# Mutating a nanobody against a Sphingomonas YCII-related protein

The target was the YCII-related domain-containing protein from Sphingomonas sp. Leaf343.

Target sequence: MDTYRNRTSGNIMKSYFCKYIPPRPDFFATMTPVETNVMSDRDAWQTTLLNHGLIAAHGSVDDADGRYDVVIYTVATYDDVRDVTAEDPLIRSGIGSYQIFDMPVLRTL

Starting nanobody, numbered sequentially along the chain: EVQLVESGGGLVQPGGSLRLSCTASGMISDIVVAGWYRQAPGNQRELAATILGKHIRKYADSVKGRFTISRDKNTVYLQMNSLKPEDTAVYYCHLYARGIGGSYQNYWGQGTQVTVSS

Co-folded model of the target and the binder:
Amino acid sequence: MDTYRNRTSGNIMKSYFCKYIPPRPDFFATMTPVETNVMSDRDAWQTTLLNHGLIAAHGSVDDADGRYDVVIYTVATYDDVRDVTAEDPLIRSGIGSYQIFDMPVLRTL
Amino acid sequence: EVQLVESGGGLVQPGGSLRLSCTASGMISDIVVAGWYRQAPGNQRELAATILGKHIRKYADSVKGRFTISRDKNTVYLQMNSLKPEDTAVYYCHLYARGIGGSYQNYWGQGTQVTVSS
């Protein structure tokens, strides 16, 4: 048993590359009033997570099959990123889905 | 209007401990993210610790292993152990939370002074 190893209260943080896949290819251009209200909540939520360092970066990607969002979450485990993505206001409202990938190396300036 | 009440600051010797508390009024129904920021004189404010939901925690490198953030209902805590003079700062509680009427907003405390000195 190694009691001095328990002096650390936090875990090593990792990066997770996450794709938010909207419910349809033209979602961002055709949002309903309900979807727009949820998106407003999501924007505020993401800004807060960014300011707290739980999101390292996020943005939109234009693709031939439709626009989607990328979010790089900084948390300790895969279970943590699953939990944080489940709290996304879009996901809580049943709008779209996430694909979650390990990101072993993230370099920034 | 939501009020955050911070307490637990004070003067402590190096190596000592303090526990900060931040209690949100009954007008808060759901805390999504909570954090403790700190600002030393002449420095920019920095995020020392954050908690998302009930158990996802993140710490600044300078406090890892010494500070623990936690929450119980509408109260957010920061347990600060093995305090060092460089931990001297005003500590601010921050919440991203649902207020009355169902809207989510950012709330800030007025700050509590922590001084670590011989």
């Amino acid at each position: 048993m190694d009691t001095y190893r328990n002096r650390t209260s936090g875990n090593i943080m990792k990066s997770y590359f996450c794709k938010y896949i909207p419910p349809r290819p033209d979602f961002f251009a055709t949002m309903t009033p309900v979807e727009t209200n949820v998106m407003s909540d999501r924007d505020a939520w993401q800004t807060t997570l960014l300011n707290h360092g739980l999101i390292a970066a996020h943005g939109s990607v234009d693709d031939a099959d439709g626009r989607y969002d990328v979010v790089i979450y900084t948390v300790a485990t895969y279970d943590d990123v699953r939990d944080v993505t489940a709290e996304d206001p879009l996901i809580r409202s049943g709008i779209g889905s996430y694909q979650i990938f390990d990101m072993p190396v993230l370099r920034t300036l | 209007e939501v009020q955050l009440v911070e307490s637990g600051g004070g003067l402590v010797q190096p190596g000592g401990s303090l526990r900060l508390s931040c209690t949100a009024s009954g007008m808060i129904s759901d805390i999504v993210v909570a954090g403790w920021y700190r600002q030393a004189p002449g420095n920019q404010r920095e995020l020392a610790a954050t908690i998302l939901g009930k158990h996802i925690r993140k710490y600044a490198d300078s406090v890892k292993g010494r500070f623990t953030i936690s929450r119980d209902k509408n109260t957010v805590y920061l347990q600060m152990n093995s305090l060092k003079p460089e931990d001297t700062a005003v500590y601010y509680c921050h919440l991203y939370a649902r207020g009355i009427g169902g809207s989510y907003q950012n709330y800030w405390g007025q700050g509590t002074q922590v001084t670590v000195s011989s």

All structures and changes in binding described here were predicted by computation, not measured.

## 1. Val32→Ala + Tyr59→Lys

The binder's Val32, in CDR1, grazed target Trp45, while Tyr59, in CDR2, rested against target Gly10. The pair of mutations was predicted to be unfavorable for binding. The variant could not be placed reliably on the target, so lost packing at either position was only a possible explanation. The starting sequence remained the working design.

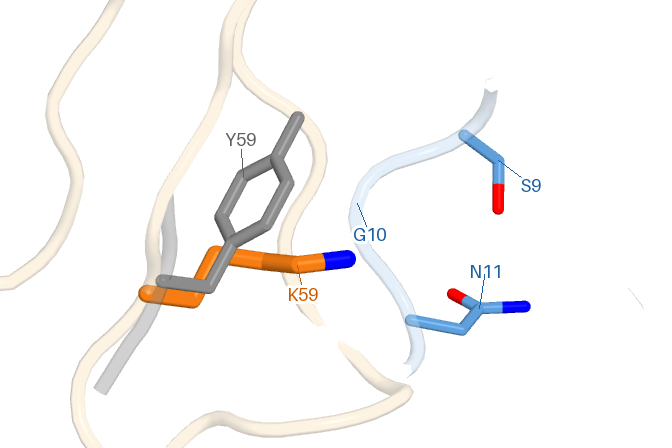
Binder Tyr59→Lys near target Ser9, Gly10 and Asn11, with the old side chain gray, the new one orange and target residues blue. Dashes in these pictures mark polar contacts in a single prediction; the description keeps to bonds found in a majority of the models.

## 2. Thr50→His + Lys58→Leu + Asn106→Gln

In CDR2, Thr50 packed against and hydrogen-bonded to target His52, and Lys58 lay along target Met13, Gly53 and Leu54. Asn106, in CDR3, hydrogen-bonded to target Thr48. Predicted binding deteriorated sharply relative to the working design. No dependable pose emerged. A histidine ring may have been too bulky for threonine's place, though any of the mutations could have been responsible.

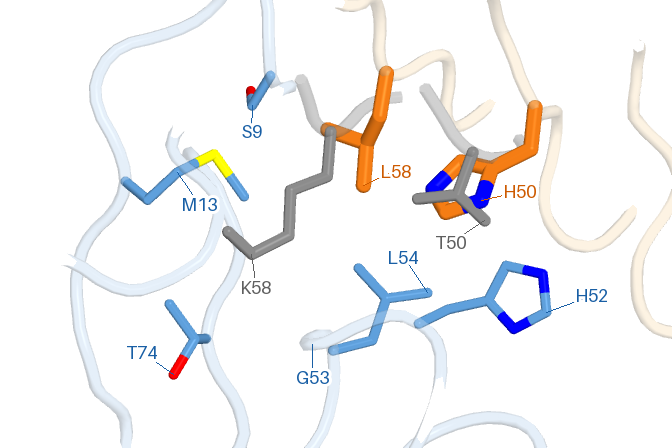
Binder Lys58→Leu and Thr50→His with target Met13, His52, Gly53 and Leu54.

## 3. Ile56→Tyr + Arg57→Phe

Of these CDR2 neighbors, Ile56 leaned on target Asp80 and Arg57 just reached target Met13. Once both became aromatic, the modelled interaction weakened greatly. The binder's position was uncertain, leaving no contacts to interpret, but adjacent large rings might have crowded this part of the loop.

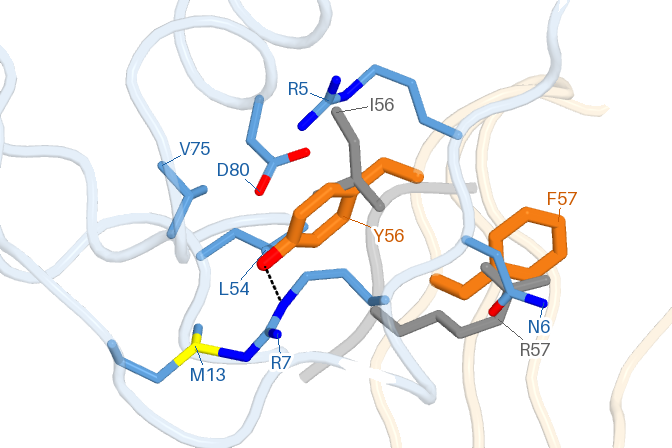
Binder Ile56→Tyr and Arg57→Phe with target Met13, Leu54, Val75 and Asp80.

## 4. Val32→Leu + Tyr96→Trp

The binder's Val32 brushed target Trp45, and Tyr96, in CDR3, lay against Ala44, Trp45 and Thr48 on a target helix. With both enlarged, predicted binding suffered. The model offered no trustworthy arrangement of the complex. Both mutations added bulk near the same target tryptophan, where there may have been little room.

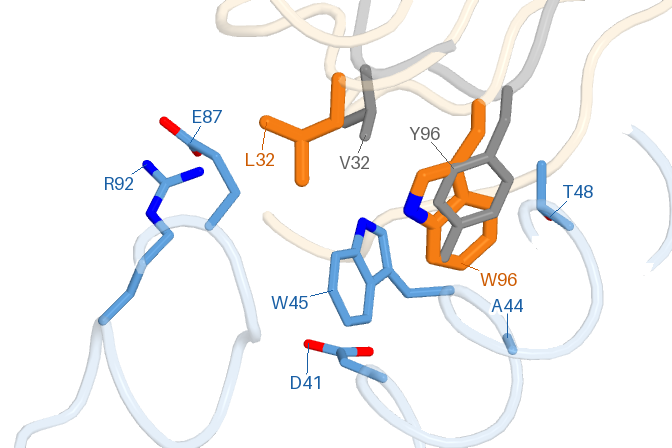
Binder Tyr96→Trp and Val32→Leu with target Ala44, Trp45 and Thr48.

## 5. Val33→Tyr + Lys58→Thr

Val33, in CDR1, sat against target Thr48 and His52, while the binder's Lys58 covered target Met13, Gly53 and Leu54. The computed effect on binding was strongly negative, and the pose was unresolved. Tyrosine may not have fitted against the helix, or threonine may have been too short to replace lysine's packing.

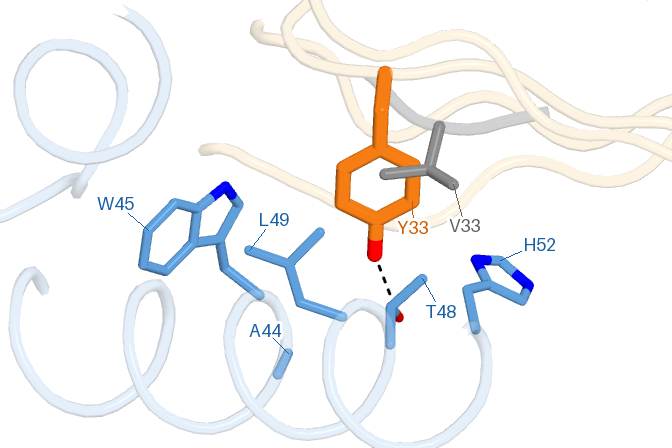
Binder Val33→Tyr with target Trp45, Thr48, Leu49 and His52.

## 6. Tyr96→Phe + Gly101→Ser

Both positions lay in CDR3, where Tyr96 contacted target Ala44, Trp45 and Thr48 and Gly101 had no lasting partner. With these mutations, the complex was predicted to be much more stable, and the variant became the working design.

Phe96 kept the same neighbors, and Ser101 stayed clear of the target. Binder Tyr104 now packed against target Asp41, while binder Arg98 came near the like-charged target Arg92. Removing a hydroxyl may have suited a largely nonpolar patch, but serine could also have steadied the loop, and their contributions could not be separated.

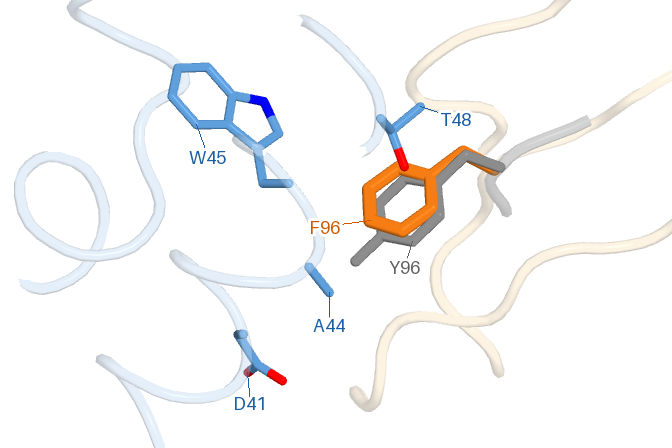
Binder Tyr96→Phe with target Asp41, Ala44, Trp45 and Thr48.

## 7. Val33→Thr + His94→Tyr

The binder's Val33 touched target Thr48 and His52, and His94, at the base of CDR3, packed against and hydrogen-bonded to that same histidine. The combination was predicted to be highly unfavorable for binding.

Thr33 made only glancing contacts, and Tyr94 kept the packing without the hydrogen bond. New salt bridges, from binder Asp30 to target Arg92 and binder Arg98 to target Asp41, did not compensate, suggesting that the fit around target His52 mattered more.

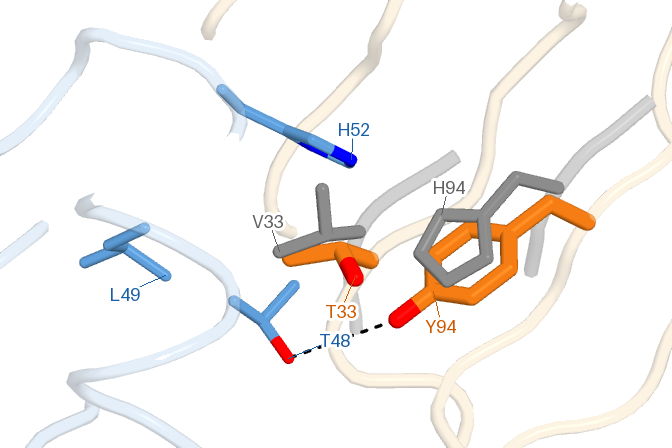
Binder Val33→Thr and His94→Tyr with target Thr48, Leu49 and His52.

## 8. Leu52→Tyr + Tyr104→Arg

Leu52, in CDR2, occupied a hydrophobic patch formed by target Leu49, Leu54 and Val84. Tyr104, in CDR3, rested on target Asp41 and Pro89. Modelled binding fell below that of the working design.

Tyr52 retained the patch and hydrogen-bonded to target Trp45, but Arg104 found no steady partner, and binder His55 lost a hydrogen bond to target Asp83. The missing ring at position 104 or a polar hydroxyl in the patch could each have carried a cost.

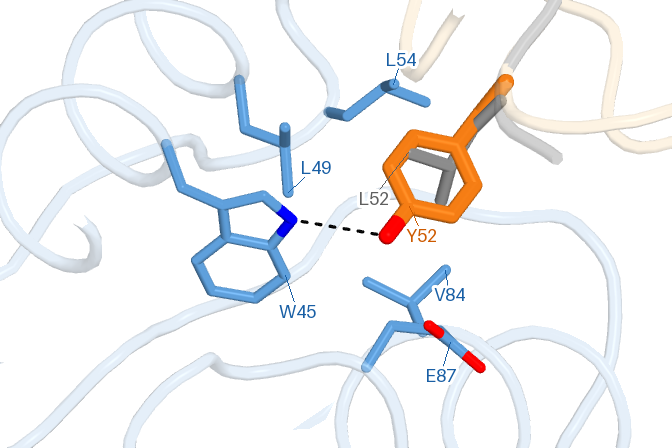
Binder Leu52→Tyr with target Trp45, Leu49, Leu54 and Val84.

## 9. Ala34→Ser + Arg98→Gly

Ala34, in CDR1, barely reached target His52, and Arg98, in CDR3, sat close to the positive charge of target Arg92. After these mutations, the predicted interaction weakened.

Ser34 made the same faint contact, Gly98 made none that lasted, and binder Asp30 gained a salt bridge to target Arg92. These apparently helpful changes did not explain the result. Glycine may have made CDR3 too flexible.

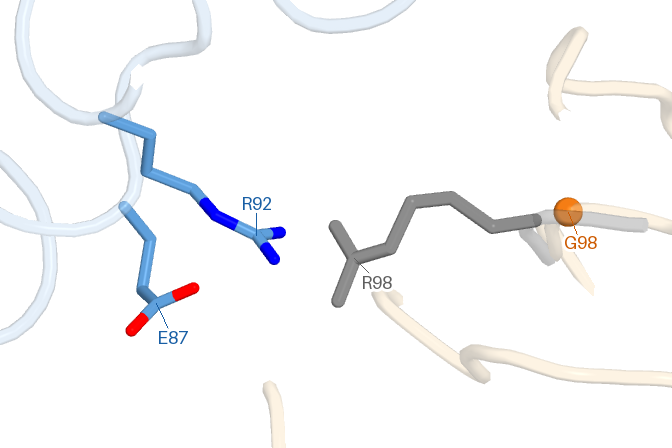
Binder Arg98→Gly with target Glu87 and Arg92.

## 10. Ala34→Ser + Leu52→Phe + Ile56→Val

The binder's Ala34 skimmed target His52, Leu52 contacted target Leu49, Leu54 and Val84, and Ile56 met target Asp80. Predicted binding improved, and all three mutations passed into the working design.

Phe52 kept leucine's partners and reached target Trp45 and Glu87 too. Val56, although smaller than isoleucine, added target Val75 and Val84, while Ser34 changed little. Binder Val32 settled against target Trp45, and the salt bridges from binder Asp30 to target Arg92 and binder Arg98 to target Asp41 appeared. Fuller hydrophobic packing by CDR2 was the likeliest reason, though no mutation was tested alone.

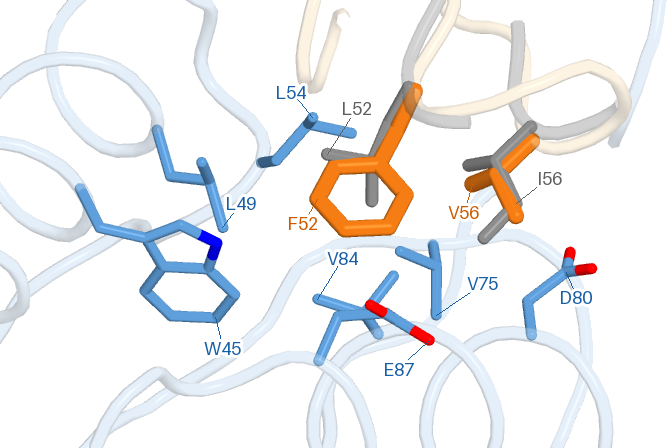
Binder Leu52→Phe and Ile56→Val with target Trp45, Leu49, Leu54, Val75, Asp80 and Val84.

## 11. Phe96→Trp + Tyr104→Phe

In CDR3, Phe96 lay on target Ala44, Trp45 and Thr48, and Tyr104 on target Asp41. The expected effect on binding was markedly negative.

Trp96 kept the same partners, but Phe104 left target Asp41 and only brushed target Arg92. Binder Val32 lost its packing on target Trp45, and framework Tyr37 lost a hydrogen bond to target His52. The larger ring may have displaced its neighbors, or position 104 may have needed its hydroxyl.

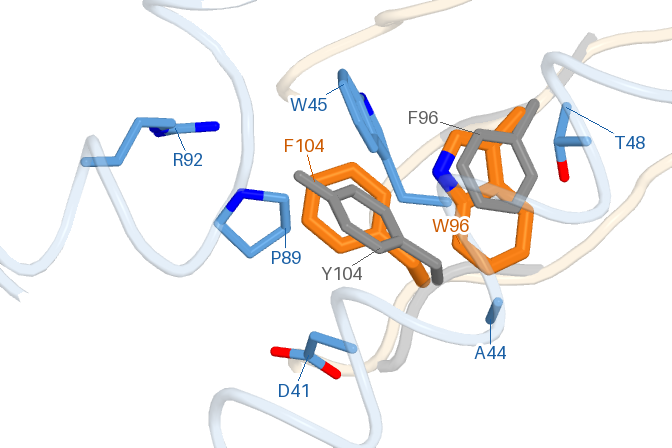
Binder Phe96→Trp and Tyr104→Phe with target Asp41, Ala44, Trp45, Thr48 and Arg92.

## 12. Phe52→Tyr + Lys58→Asn

The binder's Phe52 spanned target Trp45, Leu49, Leu54, Val84 and Glu87, while Lys58 ran along target Met13, Gly53 and Leu54. With both replaced, the modelled complex was far less stable.

Tyr52 again hydrogen-bonded to target Trp45 but lost Glu87. Asn58 held target Met13 and bonded to the backbone of target His52, yet gave up Gly53 and Leu54. The salt bridges of binder Asp30 and Arg98 also disappeared. The new hydrogen bonds seemed a poor exchange for the lost packing.

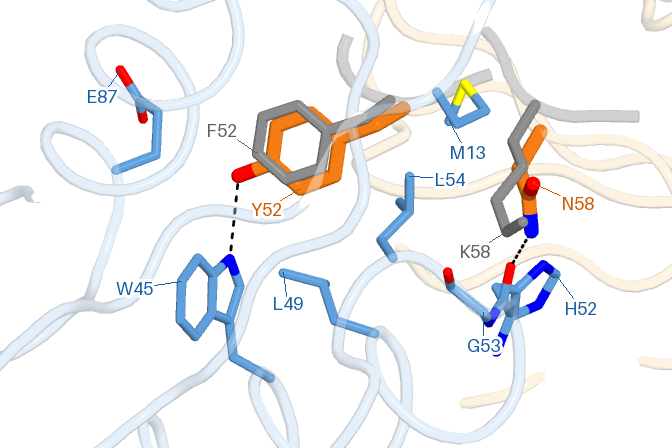
Binder Phe52→Tyr and Lys58→Asn with target Met13, Trp45, His52, Gly53, Leu54 and Glu87.

## 13. Thr50→Met + His94→Tyr

The binder's Thr50 and His94 each packed against and hydrogen-bonded to target His52. Mutating them together was predicted to be very unfavorable for binding.

Met50 and Tyr94 still touched the histidine, but neither bonded to it. Met50 also reached target Leu54, while binder Lys58 left target Gly53 and Leu54 for the His52 backbone, and binder Val56 lost target Val75. The target histidine appeared to need well-placed polar partners as well as cover.

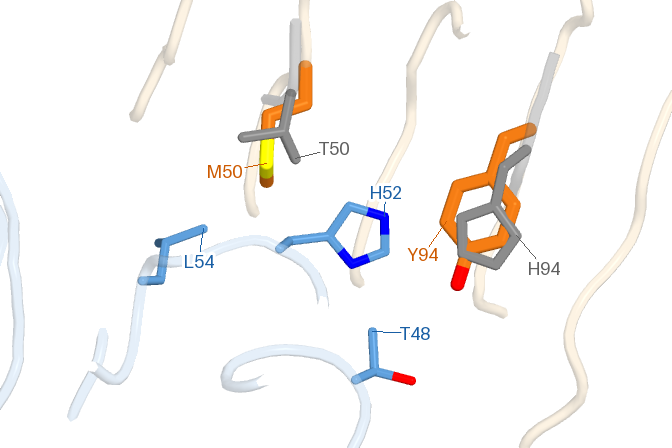
Binder Thr50→Met and His94→Tyr with target Thr48, His52 and Leu54.

## 14. Val33→Ala + Asn106→Glu

The binder's Val33 pressed against target Thr48 and His52, whereas Asn106 by now only grazed Thr48. Computed binding improved over the working design, which this variant replaced.

Ala33 touched those residues lightly, and Glu106 had no steady contact. Binder Tyr104 regained target Pro89, but the Asp30 salt bridge, Val32 packing and Tyr37 hydrogen bond on the binder were lost, and its Arg98 again approached target Arg92. The contacts did not account for the gain. Alanine may have eased crowding against the helix, or glutamate may have acted indirectly.

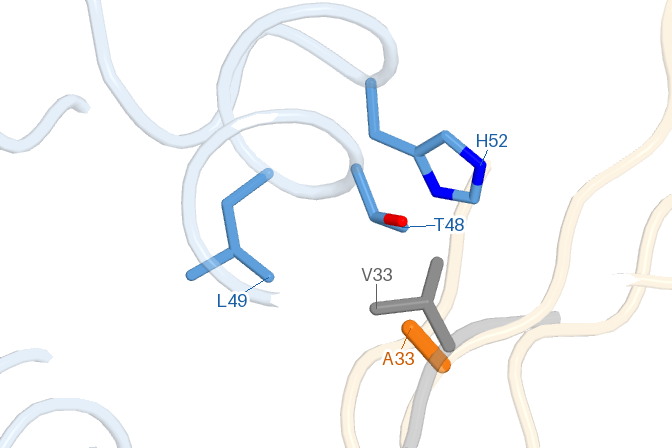
Binder Val33→Ala with target Thr48, Leu49 and His52.

## 15. Phe52→Leu + His55→Arg + Ala97→Ile

The binder's Phe52 covered the hydrophobic patch out to target Trp45 and Glu87. Neither His55, in CDR2, nor Ala97, in CDR3, had a steady target contact. Once the mutations were introduced, the predicted interaction weakened greatly.

Leu52 lost target Trp45 and Glu87, and Ile97 remained unengaged. Arg55 formed salt bridges with target Asp80 and Asp83 and bonded to the Asp79 backbone, but also approached target Arg82. Binder Asp30 came near the like-charged target Glu87. The new ion pairs apparently could not offset reduced packing and added repulsion.

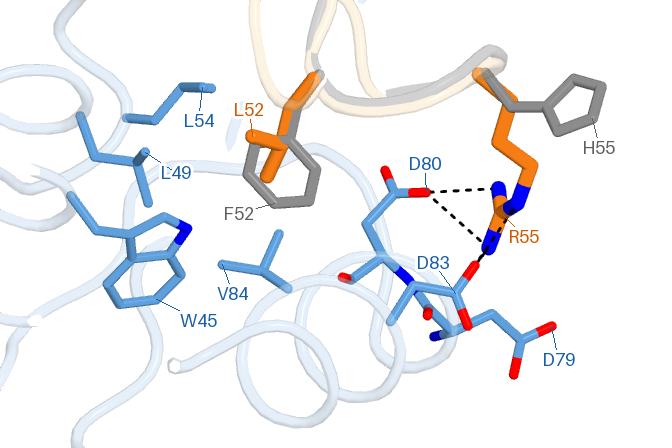
Binder Phe52→Leu and His55→Arg with target Trp45, Leu54, Asp79, Asp80 and Asp83.

## 16. Gly35→Tyr + Arg98→Asn + Tyr104→Arg

Gly35, in CDR1, just touched target His52. The binder's Arg98 lay near target Arg92, and Tyr104 packed against target Asp41 and Pro89. Predicted binding suffered badly, and no reliable pose was found. A tyrosine in glycine's place could have crowded the target histidine, and Tyr104→Arg had already featured in a poorer variant.

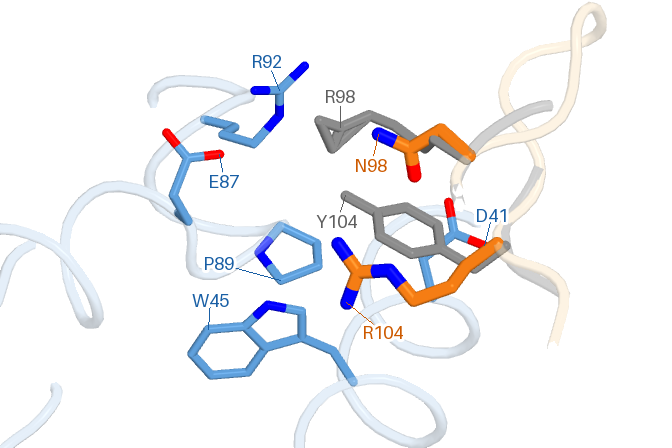
Binder Tyr104→Arg and Arg98→Asn, overlaid on the working design's pose, with target Asp41, Pro89 and Arg92.

## 17. Thr50→Ser + Phe52→Leu

The binder's Thr50 hydrogen-bonded to target His52 and packed against it and Leu54, while Phe52 filled the neighboring hydrophobic patch. The modelled effect on binding was strongly negative. The complex could not be positioned with confidence. Serine retained a hydroxyl, but both mutations removed nonpolar surface beside target Leu54, which may have loosened CDR2.

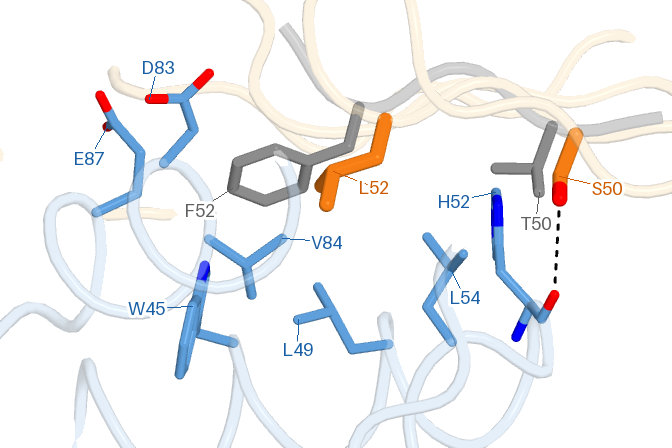
Binder Phe52→Leu and Thr50→Ser with target Trp45, Leu49, His52, Leu54 and Val84.

## 18. His94→Lys + Arg98→Ser

In CDR3, His94 packed against and hydrogen-bonded to target His52, and Arg98 was near target Arg92. With these mutations, the complex was expected to be much less stable, and its geometry was uncertain. A flexible, charged lysine may have been a poor substitute for the histidine ring, though losing arginine could also have contributed.

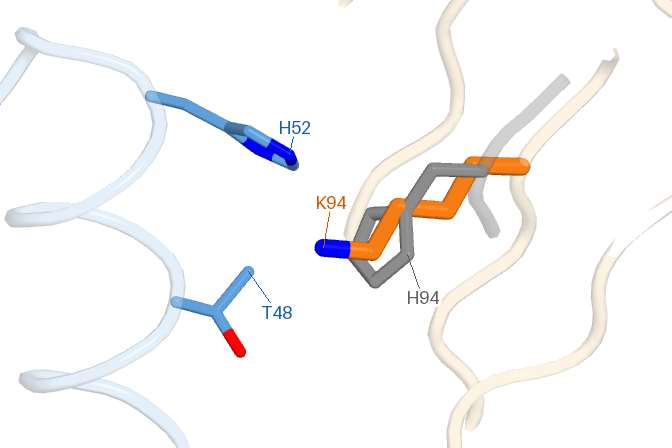
Binder His94→Lys with target Thr48 and His52.

## 19. Thr50→Asn + Phe96→Tyr

The binder's Thr50 contacted target Leu54 and hydrogen-bonded to target His52, while Phe96 lay against target Ala44, Trp45 and Thr48. The pair was predicted to be severely unfavorable for binding, and no convincing pose resulted. Restoring the hydroxyl at position 96 may have undone an earlier gain, but asparagine might equally have disturbed the bond to target His52.

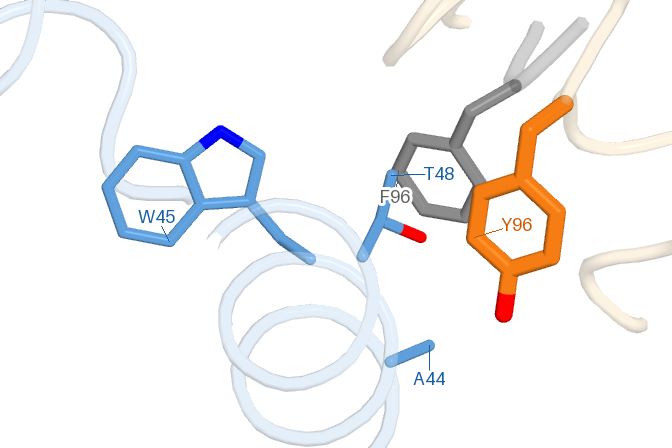
Binder Phe96→Tyr with target Ala44, Trp45 and Thr48.

## The resulting design

Variant 14 was the best overall, with a confidently modelled interface and far better predicted binding than the start. It carried Val33→Ala + Ala34→Ser + Leu52→Phe + Ile56→Val + Tyr96→Phe + Gly101→Ser + Asn106→Glu.

Final sequence: EVQLVESGGGLVQPGGSLRLSCTASGMISDIVASGWYRQAPGNQRELAATIFGKHVRKYADSVKGRFTISRDKNTVYLQMNSLKPEDTAVYYCHLFARGISGSYQEYWGQGTQVTVSS

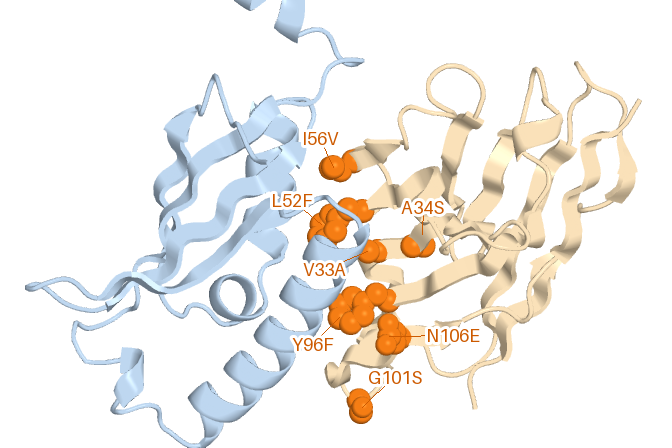
The final complex, with the target pale blue, the binder pale orange and side chains that differ from the start as orange spheres.

## What the predictions favored against this target

Because mutations always came in groups, these preferences were inferences. Around target His52, the predictions favored hydrogen bonds from binder Thr50 and His94, with packing from framework Leu47. Every variant that replaced Thr50 or His94 was predicted to bind far worse.

They also favored phenylalanine at binder position 52, across target Trp45, Leu49, Leu54, Val84 and Glu87, and at position 96, against target Ala44, Trp45 and Thr48. A compact Val56 suited target Val75, Asp80 and Val84. The long side chain of binder Lys58 covered target Met13, Gly53, Leu54 and Thr74, and binder Tyr104 covered target Asp41 and Pro89.

The changes to avoid, on these predictions, were bulky residues at binder positions 33, 35 and 56, tyrosine at 52, tyrosine or tryptophan at 96, and a shorter side chain at 58. Binder Arg98 was best kept despite its proximity to target Arg92. Extra salt bridges repeatedly appeared in poorer variants, so the predictions favored close nonpolar packing and intact hydrogen bonds to target His52 over added charge pairs.